Designing a nanobody against a bacterial endoflagellar protein

An arginine on a helix of this bacterial endoflagellar protein is the landmark of the binding site. In the starting design, a nanobody meets it with a salt bridge, a hydrogen bond and nonpolar packing all at once. No binding has been measured here, and every structure and outcome comes from a computer prediction.

Target sequence: MILLTALNNKVFYLNCDMFEKIEVTPDTVITLSNGKKFVVLETPEEIIKRIIDFRKKYMTSLPEVNYEKE

Starting nanobody: QVQLVQSGGGLVQAGGSLRLSCAASVRISSLVFVGWYRQAPGKQRELVADIVLLTDPLYADSGKGRFTISRDNAKNTVYLQMNRLKPEDTAVYYCHALYTGRSVDFAWGQGTQVTVSS

Co-folded model of the target and the binder:
């Protein structure tokens, strides 16, 4: 889930695992795999960053390798 | 449109190994991320392993220490090496990627069944 902002400034969460496409027409529109569309204030770049940050939060970089070289 | 074509998978005994492959229609280095999800019967799809641009591979706890994601840029292919397989690893495995062009597009592979017998 990532936090997004609707055009009326209300914040909400979307499941980014359902995203199919993000496009600008001229507002940012997220299309989900179920066909639903959401218009948000964030740019595609901001949305991608939030997706990446979310994935890092619940994952680790270690398959039993030590962390001596960070 | 980015296309992801999967291969590998199948039936294996517990303790065995499999390597899954995911061939992309574009260079792997052009993807923002590429990774592997799995979905077991009656469960939600879960992220298993991920390569994000400019970072080390990331792993979910369920496969940590047993699964290794890697890439071969010359073949435009991402691999998931699964060792010491358990019956709990039985699922359909999907590769998934994000590509940026004129729009941001998400792509899924067709899925491959992995069945681990006890």
């Amino acid at each position: 889930m990532i936090l997004l902002t609707a055009l009326n400034n209300k914040v909400f969460y979307l499941n980014c695992d359902m995203f199919e496409k993000i496009e600008v027409t001229p507002d940012t529109v997220i299309t989900l795999s179920n066909g639903k569309k959401f218009v948000v204030l964030e740019t595609p770049e901001e949305i991608i960053k939030r997706i990446i940050d979310f994935r890092k939060k619940y994952m680790t970089s270690l398959p039993e390798v030590n962390y001596e070289k960070e | 449109q980015v296309q992801l074509v999967q291969s590998g998978g199948g039936l294996v005994q517990a303790g065995g190994s499999l390597r899954l492959s995911c061939a992309a229609s574009v260079r792997i280095s052009s993807l923002v991320f590429v990774g592997w999800y799995r979905q077991a019967p009656g469960k939600q799809r879960e992220l298993v392993a991920d390569i994000v641009l400019l970072t080390d591979p990331l792993y979910a706890d369920s496969g940590k220490g047993r699964f290794t994601i890697s890439r071969d840029n010359a073949k435009n292919t991402v691999y998931l090496q699964m060792n010491r397989l358990k019956p709990e690893d039985t699922a359909v495995y999907y590769c998934h990627a994000l590509y940026t062009g004129r729009s941001v597009d998400f792509a899924w592979g067709q899925g491959t069944q992995v069945t681990v017998s006890s």

Residues are numbered sequentially along each chain, not by an antibody scheme. The arginine is target R55, and it shares its helix with E45, I48, I51, I52 and K56. A target strand, E20 to E23, lies against the nanobody's CDR3 loop, while a target loop, Y58 to L62, meets CDR2 and the framework. Each trial mutates the best design so far, called the baseline, and is compared with it.

Trial 1. The first mutation is F33Y in CDR1, where the phenylalanine rests against target R55. By the model, the variant is far less likely to bind, and it has no reliable placement on the target. Tyrosine adds only a hydroxyl, so the tip of the ring may lack the room, or the polar partner, that this group needs.

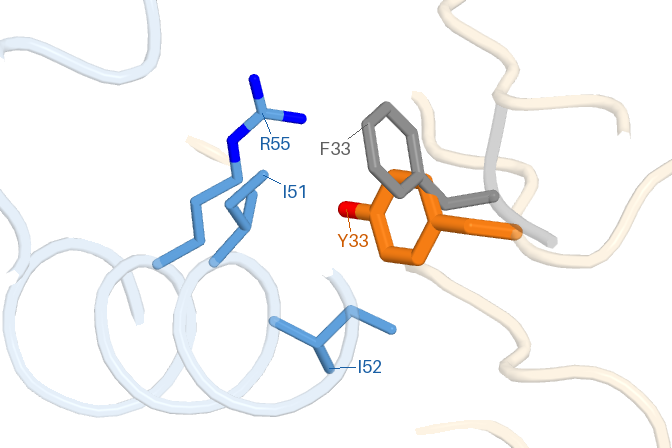
F33Y beside target I51, I52 and R55, with the old side chain in gray, the new one in orange and target residues in blue. The close-ups each come from a single predicted structure, whose polar contacts are dashed; some don't hold up in repeat predictions, and the text doesn't count them.

Trial 2. D56E lengthens a CDR2 aspartate that only grazes target S61. The result scores level with the baseline, which stays. The glutamate finds no lasting partner, and binder L58 slips off target T60. Position 56 probably lies too near the rim for this small change to matter.

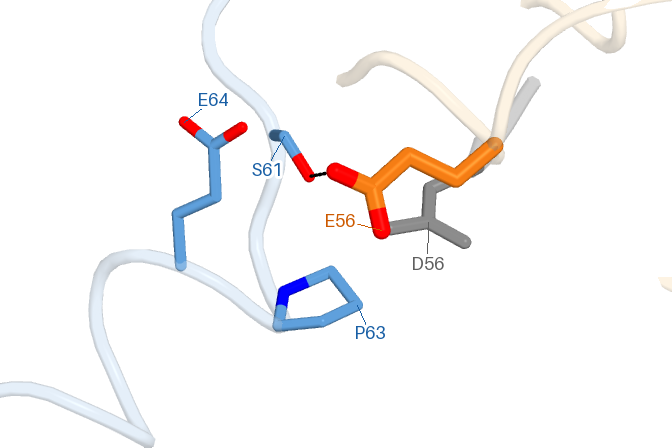
D56E with target S61, P63 and E64.

Trial 3. In CDR3, L98 leans on target I48, and L98N replaces it with an amide of similar size. This scores below the baseline. The asparagine hardly reaches I48, and the likely cost is the lost hydrophobic contact, since an isoleucine side chain offers an amide nothing to hydrogen-bond with.

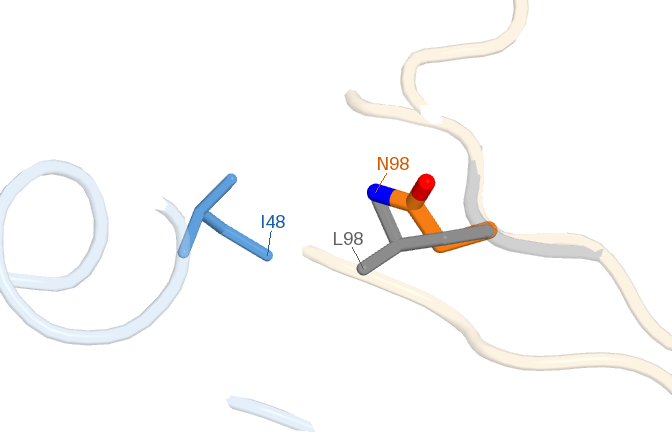
L98N next to target I48.

Trial 4. Y59V alters a CDR2 residue whose backbone hydrogen-bonds to the backbone of target T60. The model finds binding about as likely as before, and the baseline is kept. The nanobody shifts: V59 has no stable contact, binder L58 leaves target T60 and S61, and binder L47 picks up target Y58. This edge of the interface seems able to settle in more than one way.

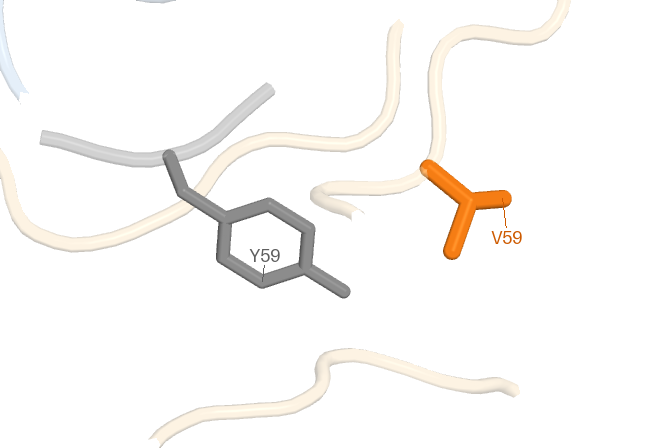
Y59V, with the old binder laid onto the new pose and no target residue close enough to draw.

Trial 5. T55N and L58F arrive together in CDR2. Binder T55 brushes target K56, while L58 nestles against K56, M59, T60 and S61. The pair makes predicted binding less likely. N55 remains marginal, and F58 keeps only M59. Binder Y37 also stops packing against target D17, L47 leaves R55, and Y59 loses its backbone bond. A rigid ring may fit this surface poorly, though the two mutations cannot be separated.

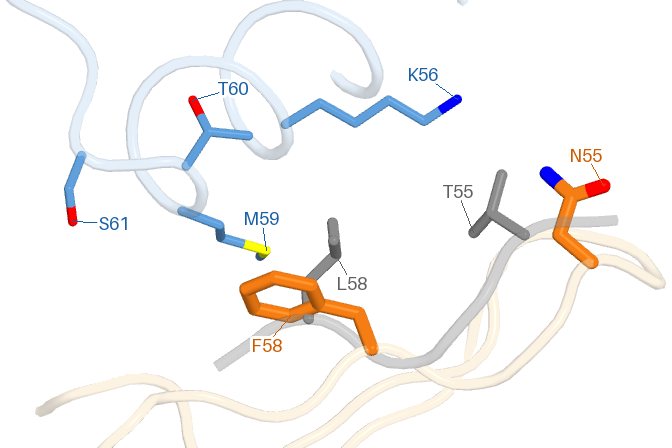
L58F and T55N with target K56, M59, T60 and S61.

Trial 6. Next come S103N and F106D in CDR3. S103 touches target E23. F106 sits among target F19, E20, I22 and I51, and its backbone bonds to that of E20. The variant scores far below the baseline, and the model cannot dock it with confidence. Putting a charge into a largely hydrophobic patch is a plausible cause, but S103N may contribute.

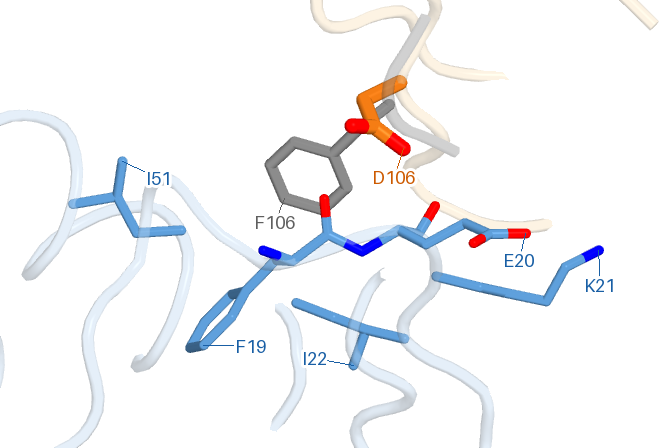
F106D, laid onto the earlier design's pose, with target F19, E20, K21, I22 and I51.

Trial 7. F106M exchanges that same ring, which spans target F19, E20, I22 and I51, for a flexible nonpolar chain. By the model, binding becomes less likely. Methionine holds on to F19, E20 and the backbone bond but misses I22 and I51. Its shape perhaps suits the patch less well than the ring does.

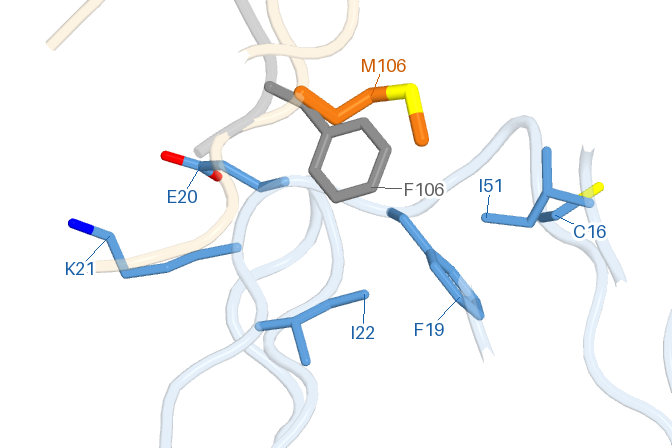
F106M among target C16, F19, E20, K21, I22 and I51.

Trial 8. F33Q is paired with V104M. F33 lies on target R55, and V104, in CDR3, packs against target I22 and I48 while bonding to the I22 backbone. The score falls far below the baseline, with no dependable pose. Glutamine gives up the aromatic face and methionine may crowd a small space, so either could be responsible.

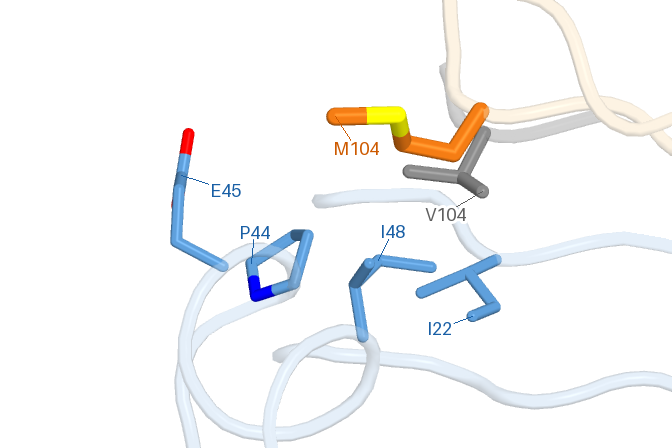
V104M with target I22, P44, E45 and I48.

Trial 9. F106H puts a smaller, polar ring in place of the one that touches target F19, E20, I22 and I51. The model rates this far less likely to bind and settles on no convincing complex. Being aromatic is apparently not enough. Histidine's nitrogens need hydrogen-bond partners, which the nonpolar side chains here cannot supply.

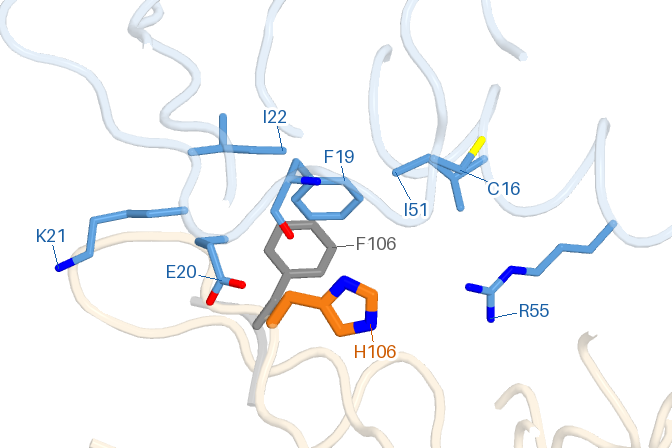
F106H with nearby target residues, including F19, I22, I51 and R55.

Trial 10. F106I offers a branched aliphatic side chain to the same patch around target F19, I22 and I51. It comes in below the baseline. Like methionine, isoleucine keeps F19, E20 and the backbone bond while losing I22 and I51, and binder L58 also comes off target T60 and S61. Branching so close to the backbone may make for an awkward fit.

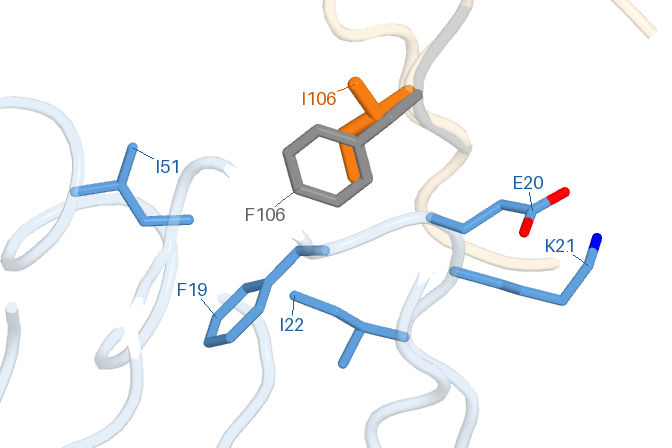
F106I beside target F19, E20, K21, I22 and I51.

Trial 11. D56T changes the CDR2 residue that skims target S61, and S103Y enlarges the CDR3 serine on target E23. Together they are less likely to bind, by the model. T56 has no consistent contact, while Y103 covers both K21 and E23, and binder H96 gains a hydrogen bond to target R55. However, binder D105 loses its salt bridge to K21, and L58 leaves T60. With gains and losses mixed, the contacts give no clear explanation.

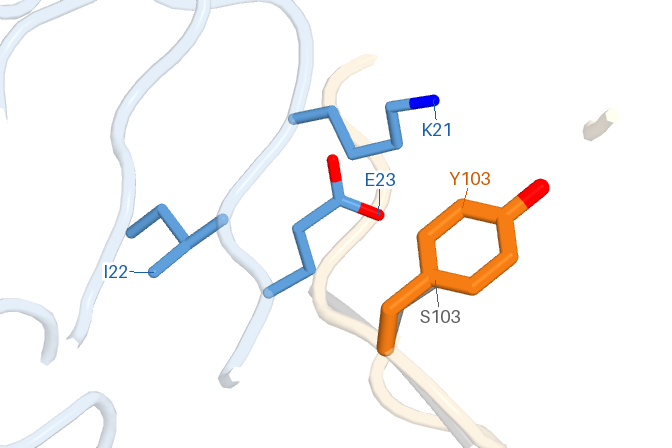
S103Y over target K21, I22 and E23.

Trial 12. L58I and F106L alter two nonpolar residues, the leucine on target K56, M59, T60 and S61 and the phenylalanine on F19, E20, I22 and I51. The variant scores about even with the baseline and does not replace it. I58 gives up only S61. L106 keeps the same contacts as methionine and isoleucine did, so contacts alone do not explain why this design holds up. Leucine may mimic the ring's shape better, or L58I may compensate.

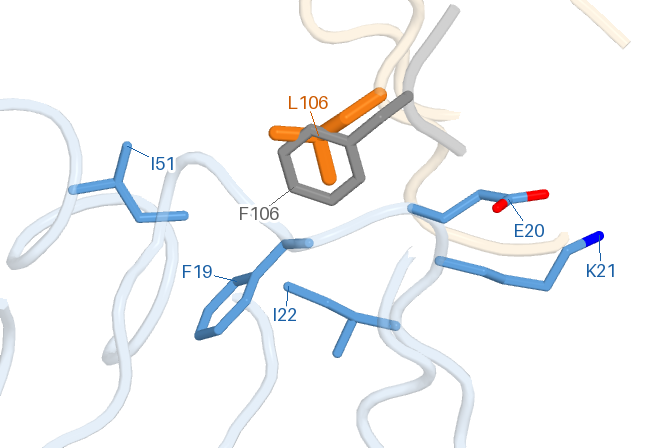
F106L with target F19, E20, K21, I22 and I51.

Trial 13. L58E and L98S make two leucines polar, one lying along target K56 and M59 to S61, the other on target I48. The model ranks this design below the baseline. E58 still touches K56 and M59 but forms no salt bridge, and S98 scarcely meets I48. Binder Y37 loses its packing on target D17, and Y59 its backbone bond. Lost hydrophobic contact is the likely theme, as with L98N.

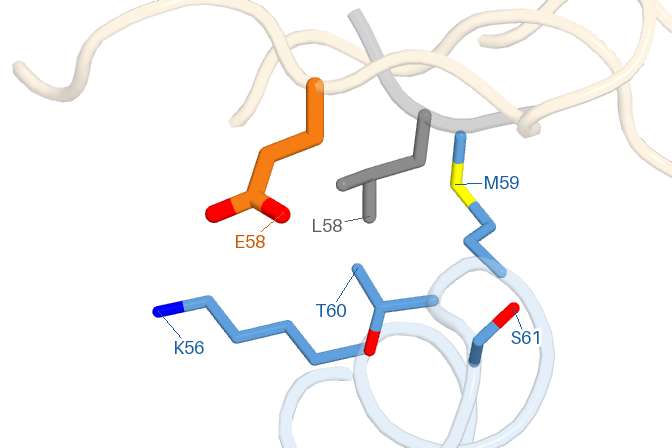
L58E with target K56, M59, T60 and S61.

Trial 14. T100R and D105E both fall in CDR3. T100 makes only glancing contact with target I48, and D105 forms a salt bridge with target K21. By the model, this design is far more likely to bind, and it becomes the baseline. R100 reaches a new salt bridge with target E45, while E105 lets go of K21 and just brushes E20. The new charge pair on the helix probably drives the gain, although neither mutation is tested alone.

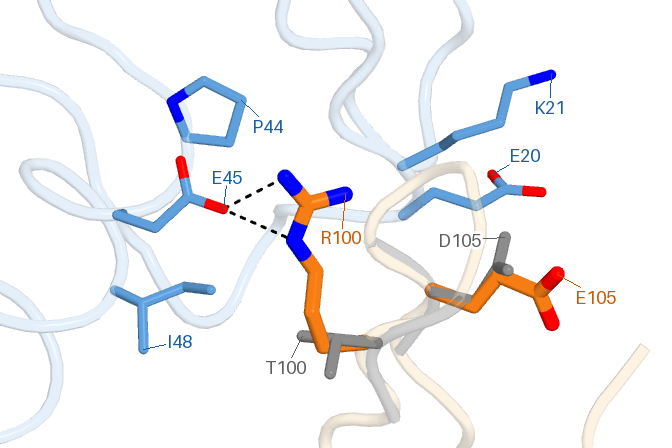
T100R and D105E with target E20, K21, P44, E45 and I48.

Trial 15. V104P replaces the valine that packs against target I22 and I48 and bonds to the I22 backbone. It scores far below the new baseline. Yet proline keeps those contacts, including a backbone bond, and adds P44. Binder F106 gains target K21, while S103 loses E23. The contacts do not account for so large a drop. Proline has no amide hydrogen and restricts the backbone, which may strain the pairing with the target strand.

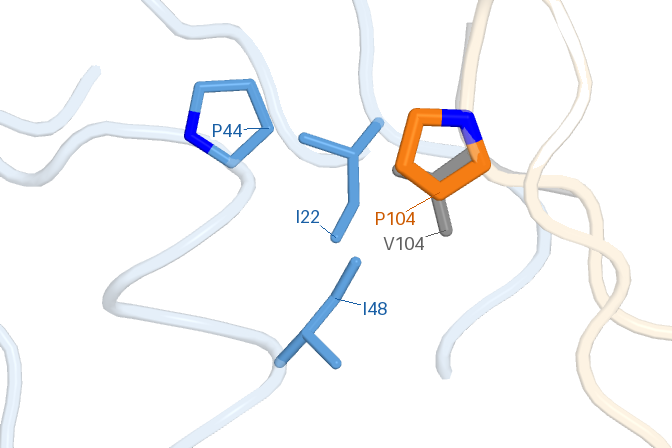
V104P with target I22, P44 and I48.

Trial 16. R100P and V104T replace the arginine paired with target E45 and the valine on target I22 and I48. Predicted binding is far less likely. P100 has no steady partner, whereas T104 retains the valine's contacts. Binder V32 gains target I52 and F106 gains K21, but S103 loses E23 and K64 loses a hydrogen bond to T60. The missing salt bridge is a likely factor, though a stiffer loop or a hydroxyl between isoleucines could also hurt.

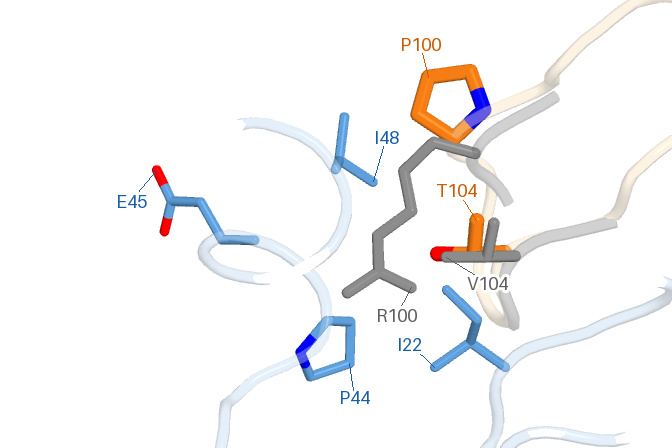
V104T and R100P with target I22, P44, E45 and I48.

Trial 17. S103I makes the small CDR3 residue on target E23 larger and nonpolar. This scores above the baseline and is carried forward. I103 packs against both K21 and E23, and binder F106 now touches K21 too. Lysine and glutamate have hydrocarbon stems beneath their charges, which isoleucine probably covers. Its branched shape also tends to favor an extended backbone, which suits pairing with a strand.

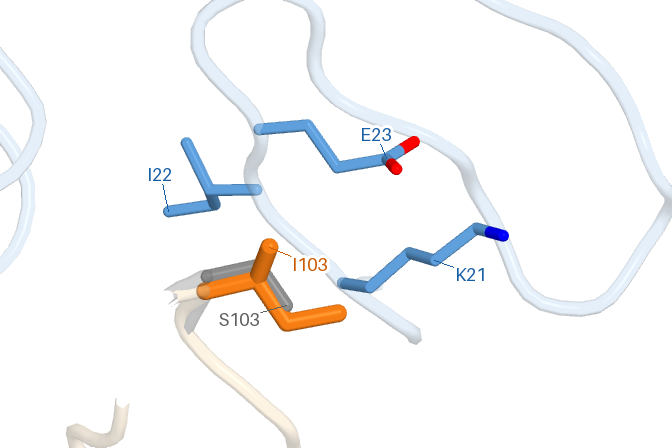
S103I against target K21, I22 and E23.

Trial 18. D50W changes the CDR2 aspartate that forms a salt bridge with target R55, and I103D changes the isoleucine across target K21 and E23. The model judges the variant less likely to bind. W50 spreads over I52, R55, K56 and M59 but cannot replace the charge pair. D103 bridges to K21 while sitting close to the like-charged E23. Binder H96 gains a hydrogen bond to R55, but L58 leaves S61 and F106 leaves K21. The lost bridge, the repulsion or both may outweigh the additions.

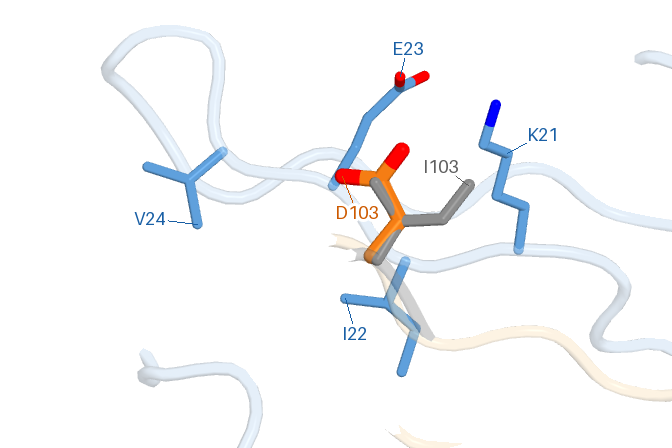
I103D with target K21, I22, E23 and V24.

The best design is the one from trial 17, carrying T100R, S103I and D105E. It scores far above the start, and its predicted interface is confident.

Final nanobody: QVQLVQSGGGLVQAGGSLRLSCAASVRISSLVFVGWYRQAPGKQRELVADIVLLTDPLYADSGKGRFTISRDNAKNTVYLQMNRLKPEDTAVYYCHALYRGRIVEFAWGQGTQVTVSS

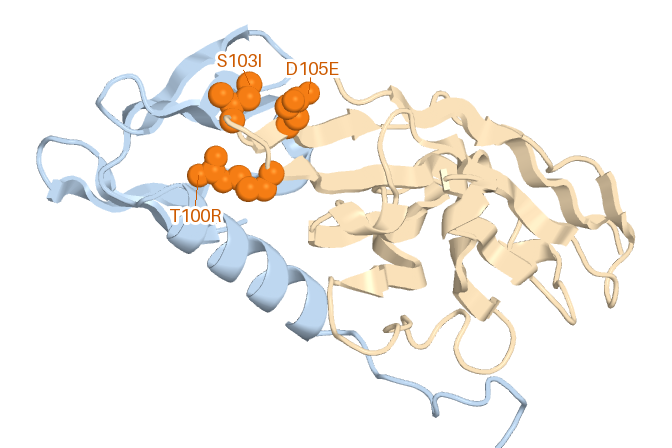
The final complex, with the target in pale blue, the binder in pale orange and the side chains that differ from the start as orange spheres.

For this target, the predictions favor a CDR3 that pairs with the strand through the backbones of binder 104 and 106 and presents nonpolar side chains. That means isoleucine at 103 across target K21 and E23, valine at 104 against I22 and I48, and leucine at 98 on I48. At 106, phenylalanine fits among F19, I22 and I51, with leucine tolerated when accompanied by L58I.

On the helix, the best design pairs binder R100 with target E45 and surrounds target R55 with binder F33, Y37, L47 and D50. An aliphatic residue at binder 58 suits the loop around target M59, while 56 and 59 accept the single substitutions tried. The predictions argue against tyrosine at 33, polar residues at 98 or 106, and proline at 104. Less certainly, since they come in a pair, they also discourage removing the acid at 50 and placing one at 103, beside target E23.